Designing a minibinder against Stage III sporulation protein AB

A helix that is polar at one end and greasy at the other asks its partner to match two kinds of chemistry along one narrow surface. Such a site lay near the C terminus of Stage III sporulation protein AB from an Oscillospiraceae bacterium, and the partner was a two-helix minibinder of 80 residues.

Target sequence: MKWIGFFLEAAACAGMGSWAAFQIYRRVRLLECSVSLIELFKSQLAFTMAEPAEILREIEQKKTVKDLTFLPVCLSFHQNGMAFPAAWRESLKDPAMDVLTEEERQILSDIGDVLGSTGLQGQLDQLHLLQIRLKNQLDAASQHYATSGKLYRSLGLMGGVLLVILLW

Starting binder: SHHHHSKKIEALEKKIEELAAEIVKLMIEAVEKLEELEEEAKKSKDKEKAQKEKEELVDTYLDKIANLLIEALETKIEMN

The predicted pose of the binder on its target:
Amino acid sequence: MKWIGFFLEAAACAGMGSWAAFQIYRRVRLLECSVSLIELFKSQLAFTMAEPAEILREIEQKKTVKDLTFLPVCLSFHQNGMAFPAAWRESLKDPAMDVLTEEERQILSDIGDVLGSTGLQGQLDQLHLLQIRLKNQLDAASQHYATSGKLYRSLGLMGGVLLVILLW
Amino acid sequence: SHHHHSKKIEALEKKIEELAAEIVKLMIEAVEKLEELEEEAKKSKDKEKAQKEKEELVDTYLDKIANLLIEALETKIEMN
Repeated sequence: MKWIGFFLEAAACAGMGSWAAFQIYRRVRLLECSVSLIELFKSQLAFTMAEPAEILREIEQKKTVKDLTFLPVCLSFHQNGMAFPAAWRESLKDPAMDVLTEEERQILSDIGDVLGSTGLQGQLDQLHLLQIRLKNQLDAASQHYATSGKLYRSLGLMGGVLLVILLW
Repeated sequence: SHHHHSKKIEALEKKIEELAAEIVKLMIEAVEKLEELEEEAKKSKDKEKAQKEKEELVDTYLDKIANLLIEALETKIEMN
């Protein structure tokens, strides 16, 4: 009875630390993919000048943006008749995006409003500004992972070891 | 004698409890201090220095906690 309780506490400490570190890592990963997403949109707009949904169909299959699970959802909404800006906003409600800050989610939402809204150069300029904002967020998130991520992982492991020592 | 051995085991158990308490205290302090540095970093003009301070804080606390953990483990082995 006593030993089961102590083992459960050790598992909870390690799990909480690992979970916290994983959430921080997840945010970094999604921001990396989002920066890549904007770069791919800029490239395809400059090369093809195709409609946003057509470009997204090419982009969403690429490994560099694979973790952005809202992209295929956006295509599905649009294919079923939703206008692209609305499909973009609706698909961003994906729970996977909840690890991002409100500002980061707003930057991603603004991408959908930019695409198709002005001429080619206007879209490229606005996407560039959004990409700069995302890169700044990515830098901050990466620095946070190097500090708080490391602390939480290590405290989780050390807390688990301590509980095993106490139980033993 | 059995009485002498029992008192030695009791002393080692108390040492482990004291080490555990100190470890938990340092864990809480590390989290609190890092949160304070995060708030200061938001206001800092020198972002590189602020980041380095946070990294040094984390490494310092982890080293202290690891050393106490090792001492607790050694004490537990001595009991057995």

All structures and binding effects described here were computed, not measured, and may be mistaken.

At the polar end, binder residues Q51 and E38 made hydrogen bonds to the target's Q143 backbone and H144, respectively, and binder D59 formed a salt bridge with target K150. In the middle, binder A30, L34, V58 and L62 gathered around target L151. Farther along, binder M27, I65 and L69 met target M158, while binder A72, L73 and K76 covered target I165. This design was the initial reference, meaning the best design so far, from which each mutant was made and against which it was judged.

The binder mutant L34K/E55N/K76Y was expected to reduce affinity sharply. In the reference, L34 lay against target S148 and L151, E55 grazed target A146 and T147, and K76 rested on target I165 and W168, with a hydrogen bond to the latter's backbone. The mutant could not be placed reliably on the target. Burying a charge beside a leucine is costly, which made K34 a plausible but unproven cause.

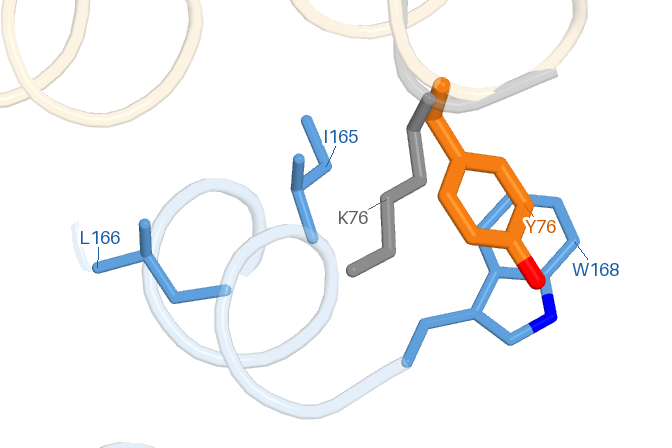
K76Y near target I165, L166 and W168, with the old side chain in gray, the new in orange and target residues in blue. The close-ups each come from a single predicted structure, whose polar contacts are dashed; the text counts only contacts that most of the models share.

K7A/K54Q was predicted to be tolerated, without benefit, and was not kept. Position 7 had no lasting contact with the target, and glutamine at 54 leaned on target T147 as lysine had, suggesting that this contact needed no charge. Binder L69 also reached target V161 and I165.

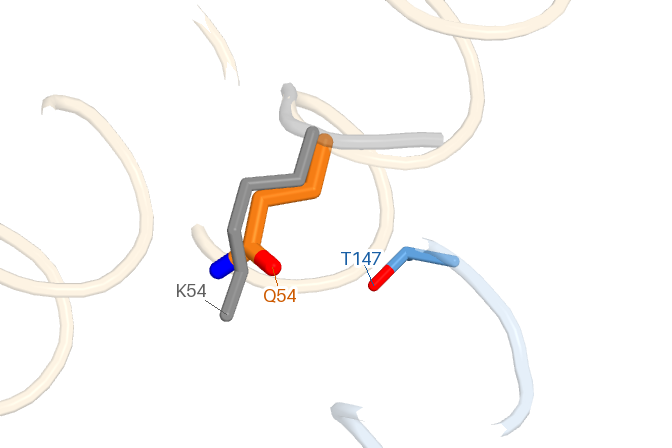
K54Q beside target T147.

M27L/E55G/A72M was expected to hurt. The branched L27 kept target L155 but exchanged M158 for C13, G55 only brushed target T147, and M72 extended from target I165 to L162 and L166. Binder A20 shifted from target L166 to F6, and binder L62 lost target L151. Altered packing or the flexibility of glycine within a helix may have outweighed the added contacts.

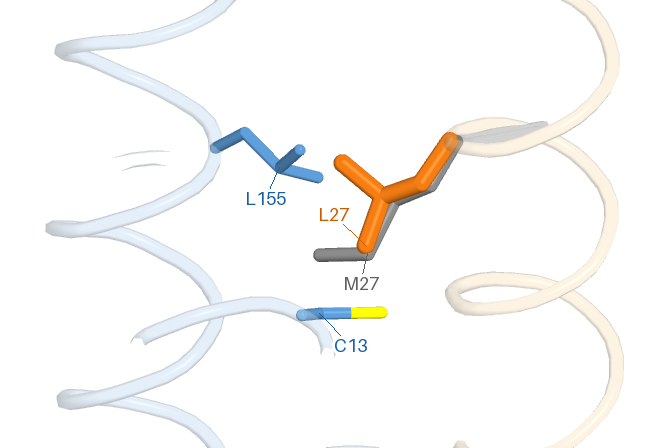
M27L with target C13 and L155.

For A30M/D59K, the predicted damage was severe. M30 added target L155 to its contact with L151, but K59 gave up the salt bridge to target K150. Binder V58 and L62 both lost target L151, and L62 also lost target K150. Repulsion between the lysines was a likely contributor, although crowding by the methionine could not be excluded.

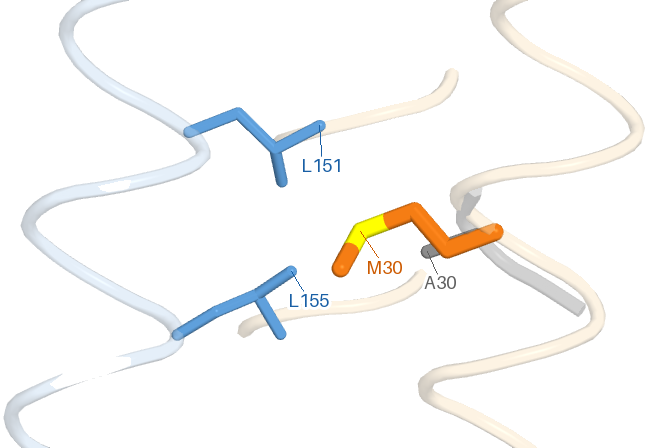
A30M with target L151 and L155.

V24A/K54L/L69K was predicted to be very damaging, and no dependable bound structure emerged. Previously V24 had skimmed target L162, K54 had touched target T147, and L69 had nestled against target M158 and L162. Those hydrophobic side chains offer a lysine nothing in return for its lost water, so L69K was the most suspect of the replacements.

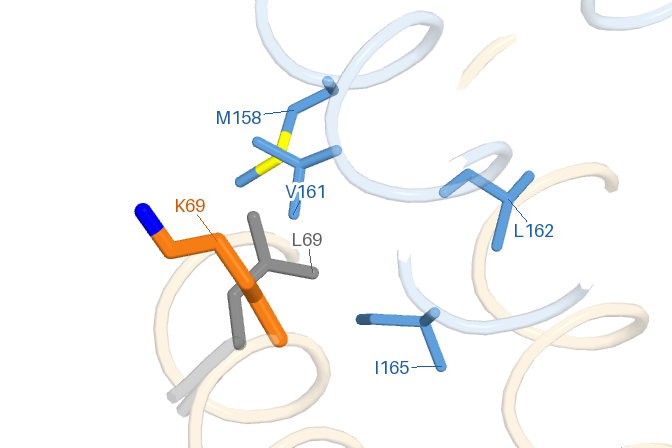
L69K among target M158, V161, L162 and I165.

L34A/L69H/L73D was expected to reduce affinity. H69 lay against target M158, V161 and L162 and made a hydrogen bond to the M158 backbone. However, the small A34 scarcely reached target L151, and the charged D73 only grazed target I165 and W168, whereas leucine had sat firmly on I165. Binder A30 and L62 also lost target L151. The new hydrogen bond apparently could not repay the thinner hydrophobic cover.

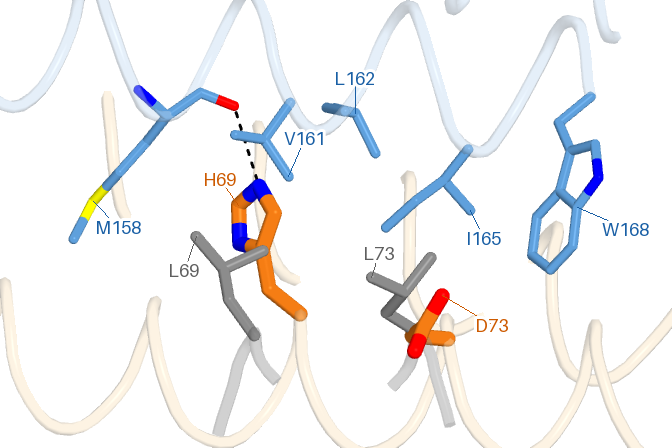
L69H/L73D with target M158, V161, L162, I165 and W168.

S6P/E36A left predicted affinity about where it was. Neither position engaged the target before or after replacement. Proline usually disturbs a helix, but so near the binder's N terminus it probably had little to disrupt.

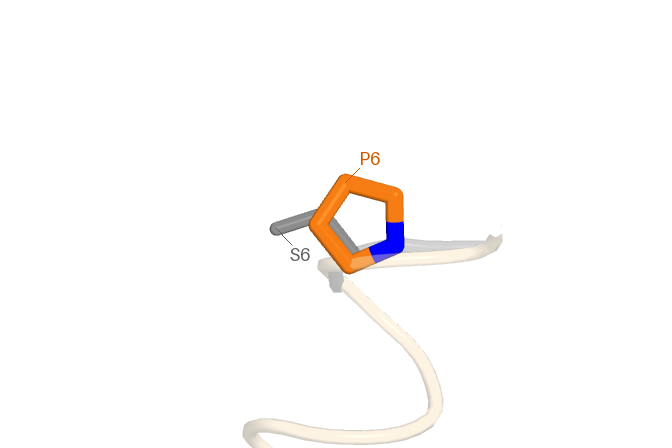
S6P, with no target residue close enough to draw.

K7A/E36A was expected neither to help nor to hurt. Both replacements removed charges that had no stable partner on the target, and a new contact between binder L69 and target V161 brought no evident benefit. The starting design remained the reference.

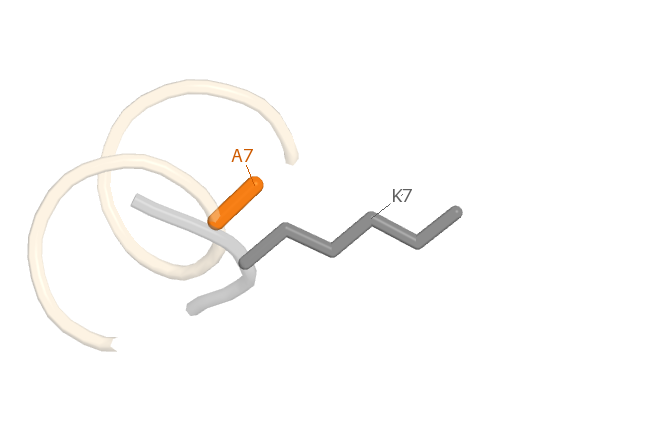
K7A, with no target residue nearby.

A steep reduction in affinity was predicted for L34P/L69Y/L73E, which had no credible bound arrangement. The original leucines had covered target S148 and L151, M158 and L162, and I165, respectively. Proline could have bent the first helix, tyrosine could have crowded the interface, and glutamate put a charge opposite a nonpolar surface. Their effects could not be separated.

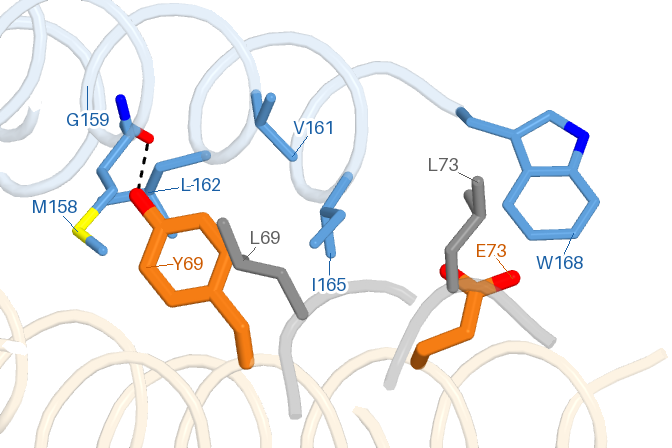
L69Y/L73E with target M158, G159, V161, L162, I165 and W168.

E55G/L73P was expected to hurt badly, and its position on the target was uncertain. E55 had made only glancing contact, whereas L73 had pressed on target I165. Glycine loosens a helix and proline removes a backbone hydrogen bond, so together they may have undermined the second helix, which carried much of the interface.

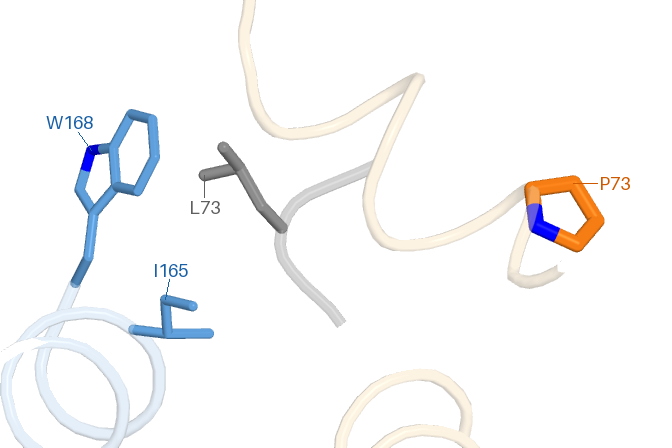
L73P near target I165 and W168.

The mutant E38L/V58F was predicted to be damaging. L38 still touched target H144 but could not hydrogen bond to it, and it reached the target's A20 and I24. F58 kept target L151 while losing T147 and K150. The binder gained contacts with target K2, F6 and M16, but M27 lost target L155, A30 lost target L151, and Q51 lost its hydrogen bond. This pattern suggested a drift toward the target's N-terminal segment at the expense of the original site.

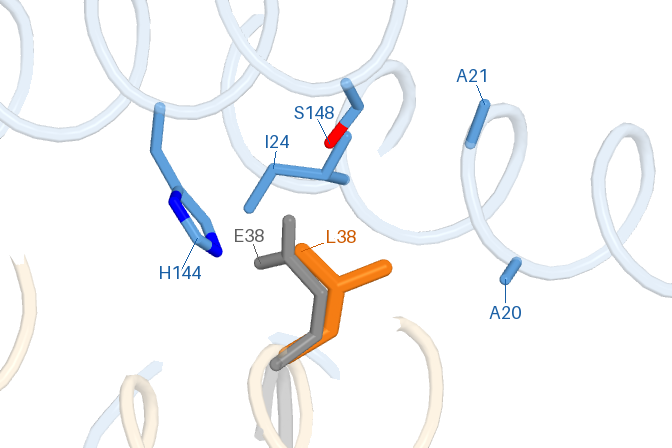
E38L with target A20, A21, I24, H144 and S148.

With V31F/E38I/D59L, affinity was expected to fall greatly, and no trustworthy complex was obtained. V31 had lightly touched target L151 and L155, where phenylalanine may have been too bulky. The other replacements removed the carboxylates that had paired with target H144 and K150, a role that hydrocarbon side chains cannot fill.

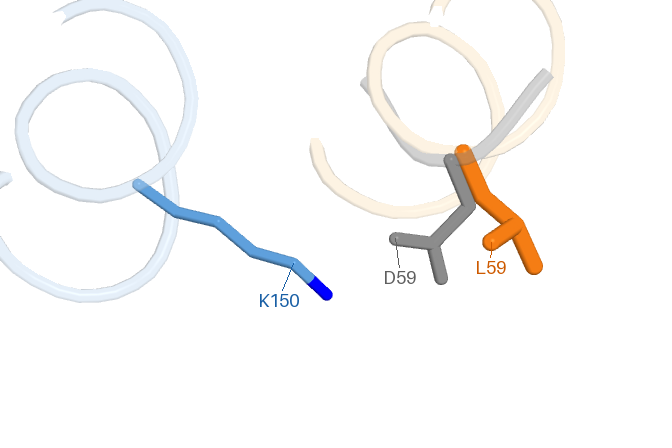
D59L opposite target K150.

A72L/M79L was predicted to be neutral and was not adopted. Leucine at 72 met target I165 as alanine had, and position 79 stayed clear of the target. The hydrogen bond from binder K76 moved from the backbone of target W168 to that of L166.

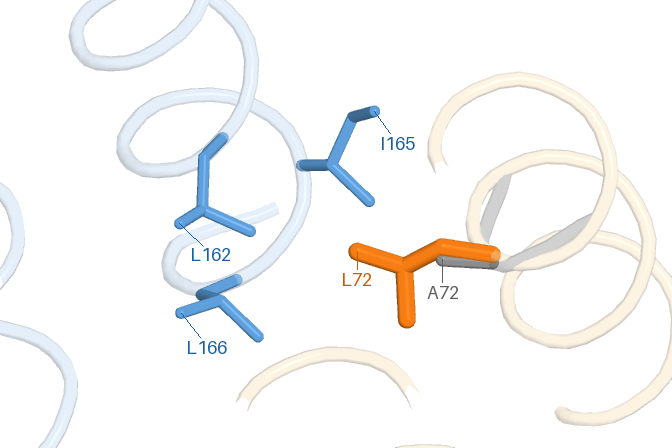
A72L with target L162, I165 and L166.

E55M/A72L was expected to enhance affinity, and it became the reference. Where glutamate had hardly reached target A146 and T147, methionine settled against both, while position 72 kept its contact with target I165. A flexible, uncharged side chain suits the methyl groups of alanine and threonine. Since A72L had made little difference alongside M79L, E55M was the likelier source of the gain, though it was never tried alone.

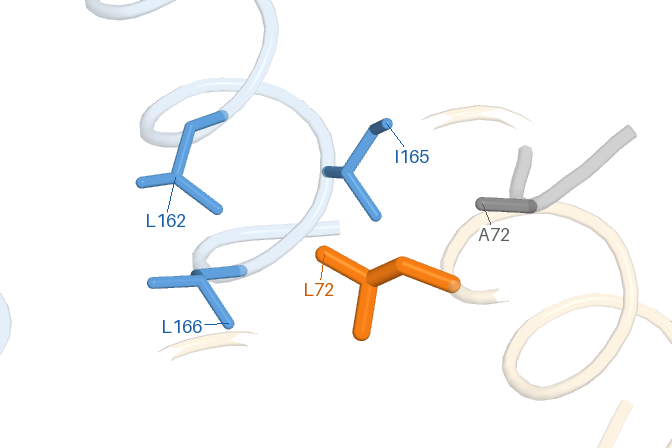
A72L beside target L162, I165 and L166.

Added to that reference, E13K/K54R/L62N was predicted to be advantageous and was carried forward in turn. L62 had lain against target K150, L151, S154 and M158, whereas N62 made a hydrogen bond to the serine. R54 preserved the contact with target T147, which binder L34 now also reached. K13 lost the faint contact of E13 with target W3, and binder I16 and E17 also left the target's N-terminal segment. Giving a polar partner to a serine in hydrophobic surroundings may have repaid the lost packing, but the benefit could not be assigned to any one replacement.

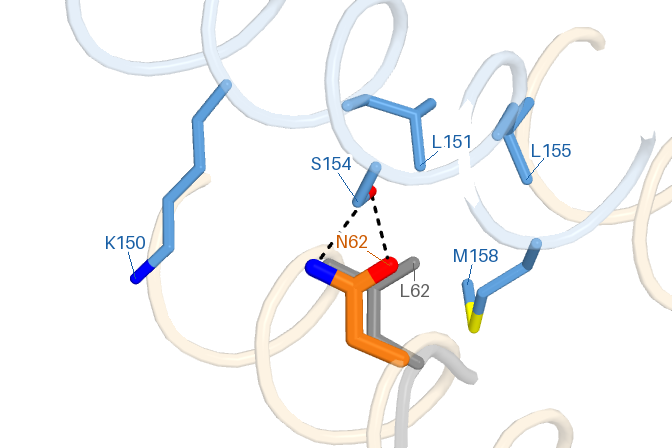
L62N with target K150, L151, S154, L155 and M158.

No appreciable change in affinity was expected from H5S/I9S, and the reference stood. Both positions lay near the binder's N terminus, where neither the old side chains nor the serines had a persistent partner on the target.

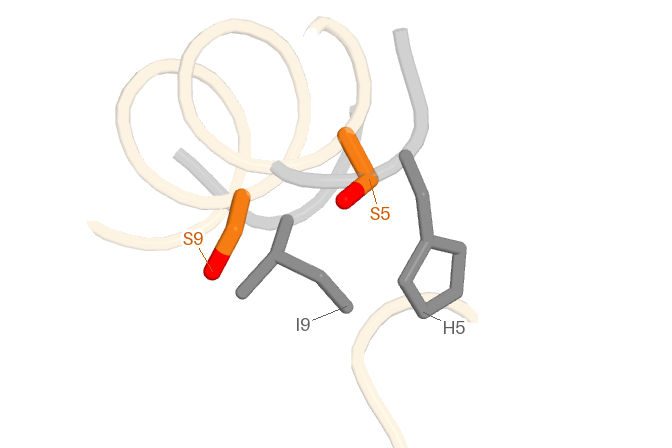
H5S/I9S, with no target residue close enough to draw.

The best design overall was E13K/K54R/E55M/L62N/A72L. Its interface was modelled with confidence, and it was predicted to bind better than the starting binder.

Final binder: SHHHHSKKIEALKKKIEELAAEIVKLMIEAVEKLEELEEEAKKSKDKEKAQKERMELVDTYNDKIANLLIELLETKIEMN

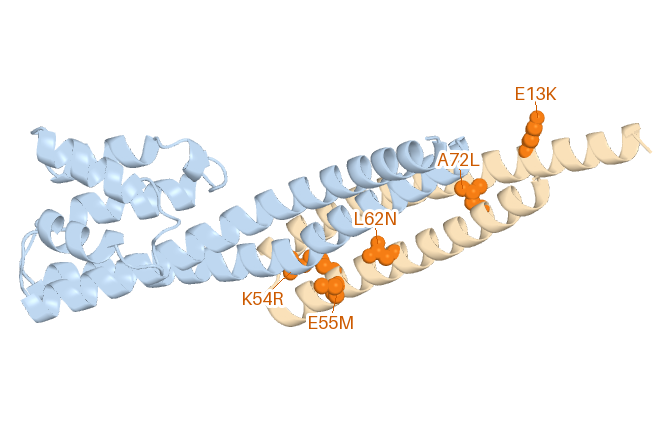
The final complex, with the target in pale blue, the binder in pale orange and the side chains that differ from the start as orange spheres.

The predictions favored a binder that followed the target's chemistry along the helix. Its hydrophobic face placed A30, L34 and V58 around target L151, set I23, M27, I65 and L69 along the stretch from target L155 to L162, and covered target I165 with L73 and either alanine or leucine at 72. Methionine at 55 extended this face over target A146 and T147. The favored polar residues each had a definite partner: binder E38 with target H144 and T147, D59 with target K150, N62 with target S154, and Q51 and K76 with the target backbone at opposite ends of the site.

Because replacements came in groups, the cautions remained inferences. The predictions disfavored mutants that put charge at binder positions 34, 69 or 73, removed the acids at 38 or 59, added bulk at 30, 31 or 58, or placed proline or glycine within the contacting stretches of helix. They were largely indifferent to the replacements tried at positions 5, 6, 7, 9, 36 and 79, away from the interface.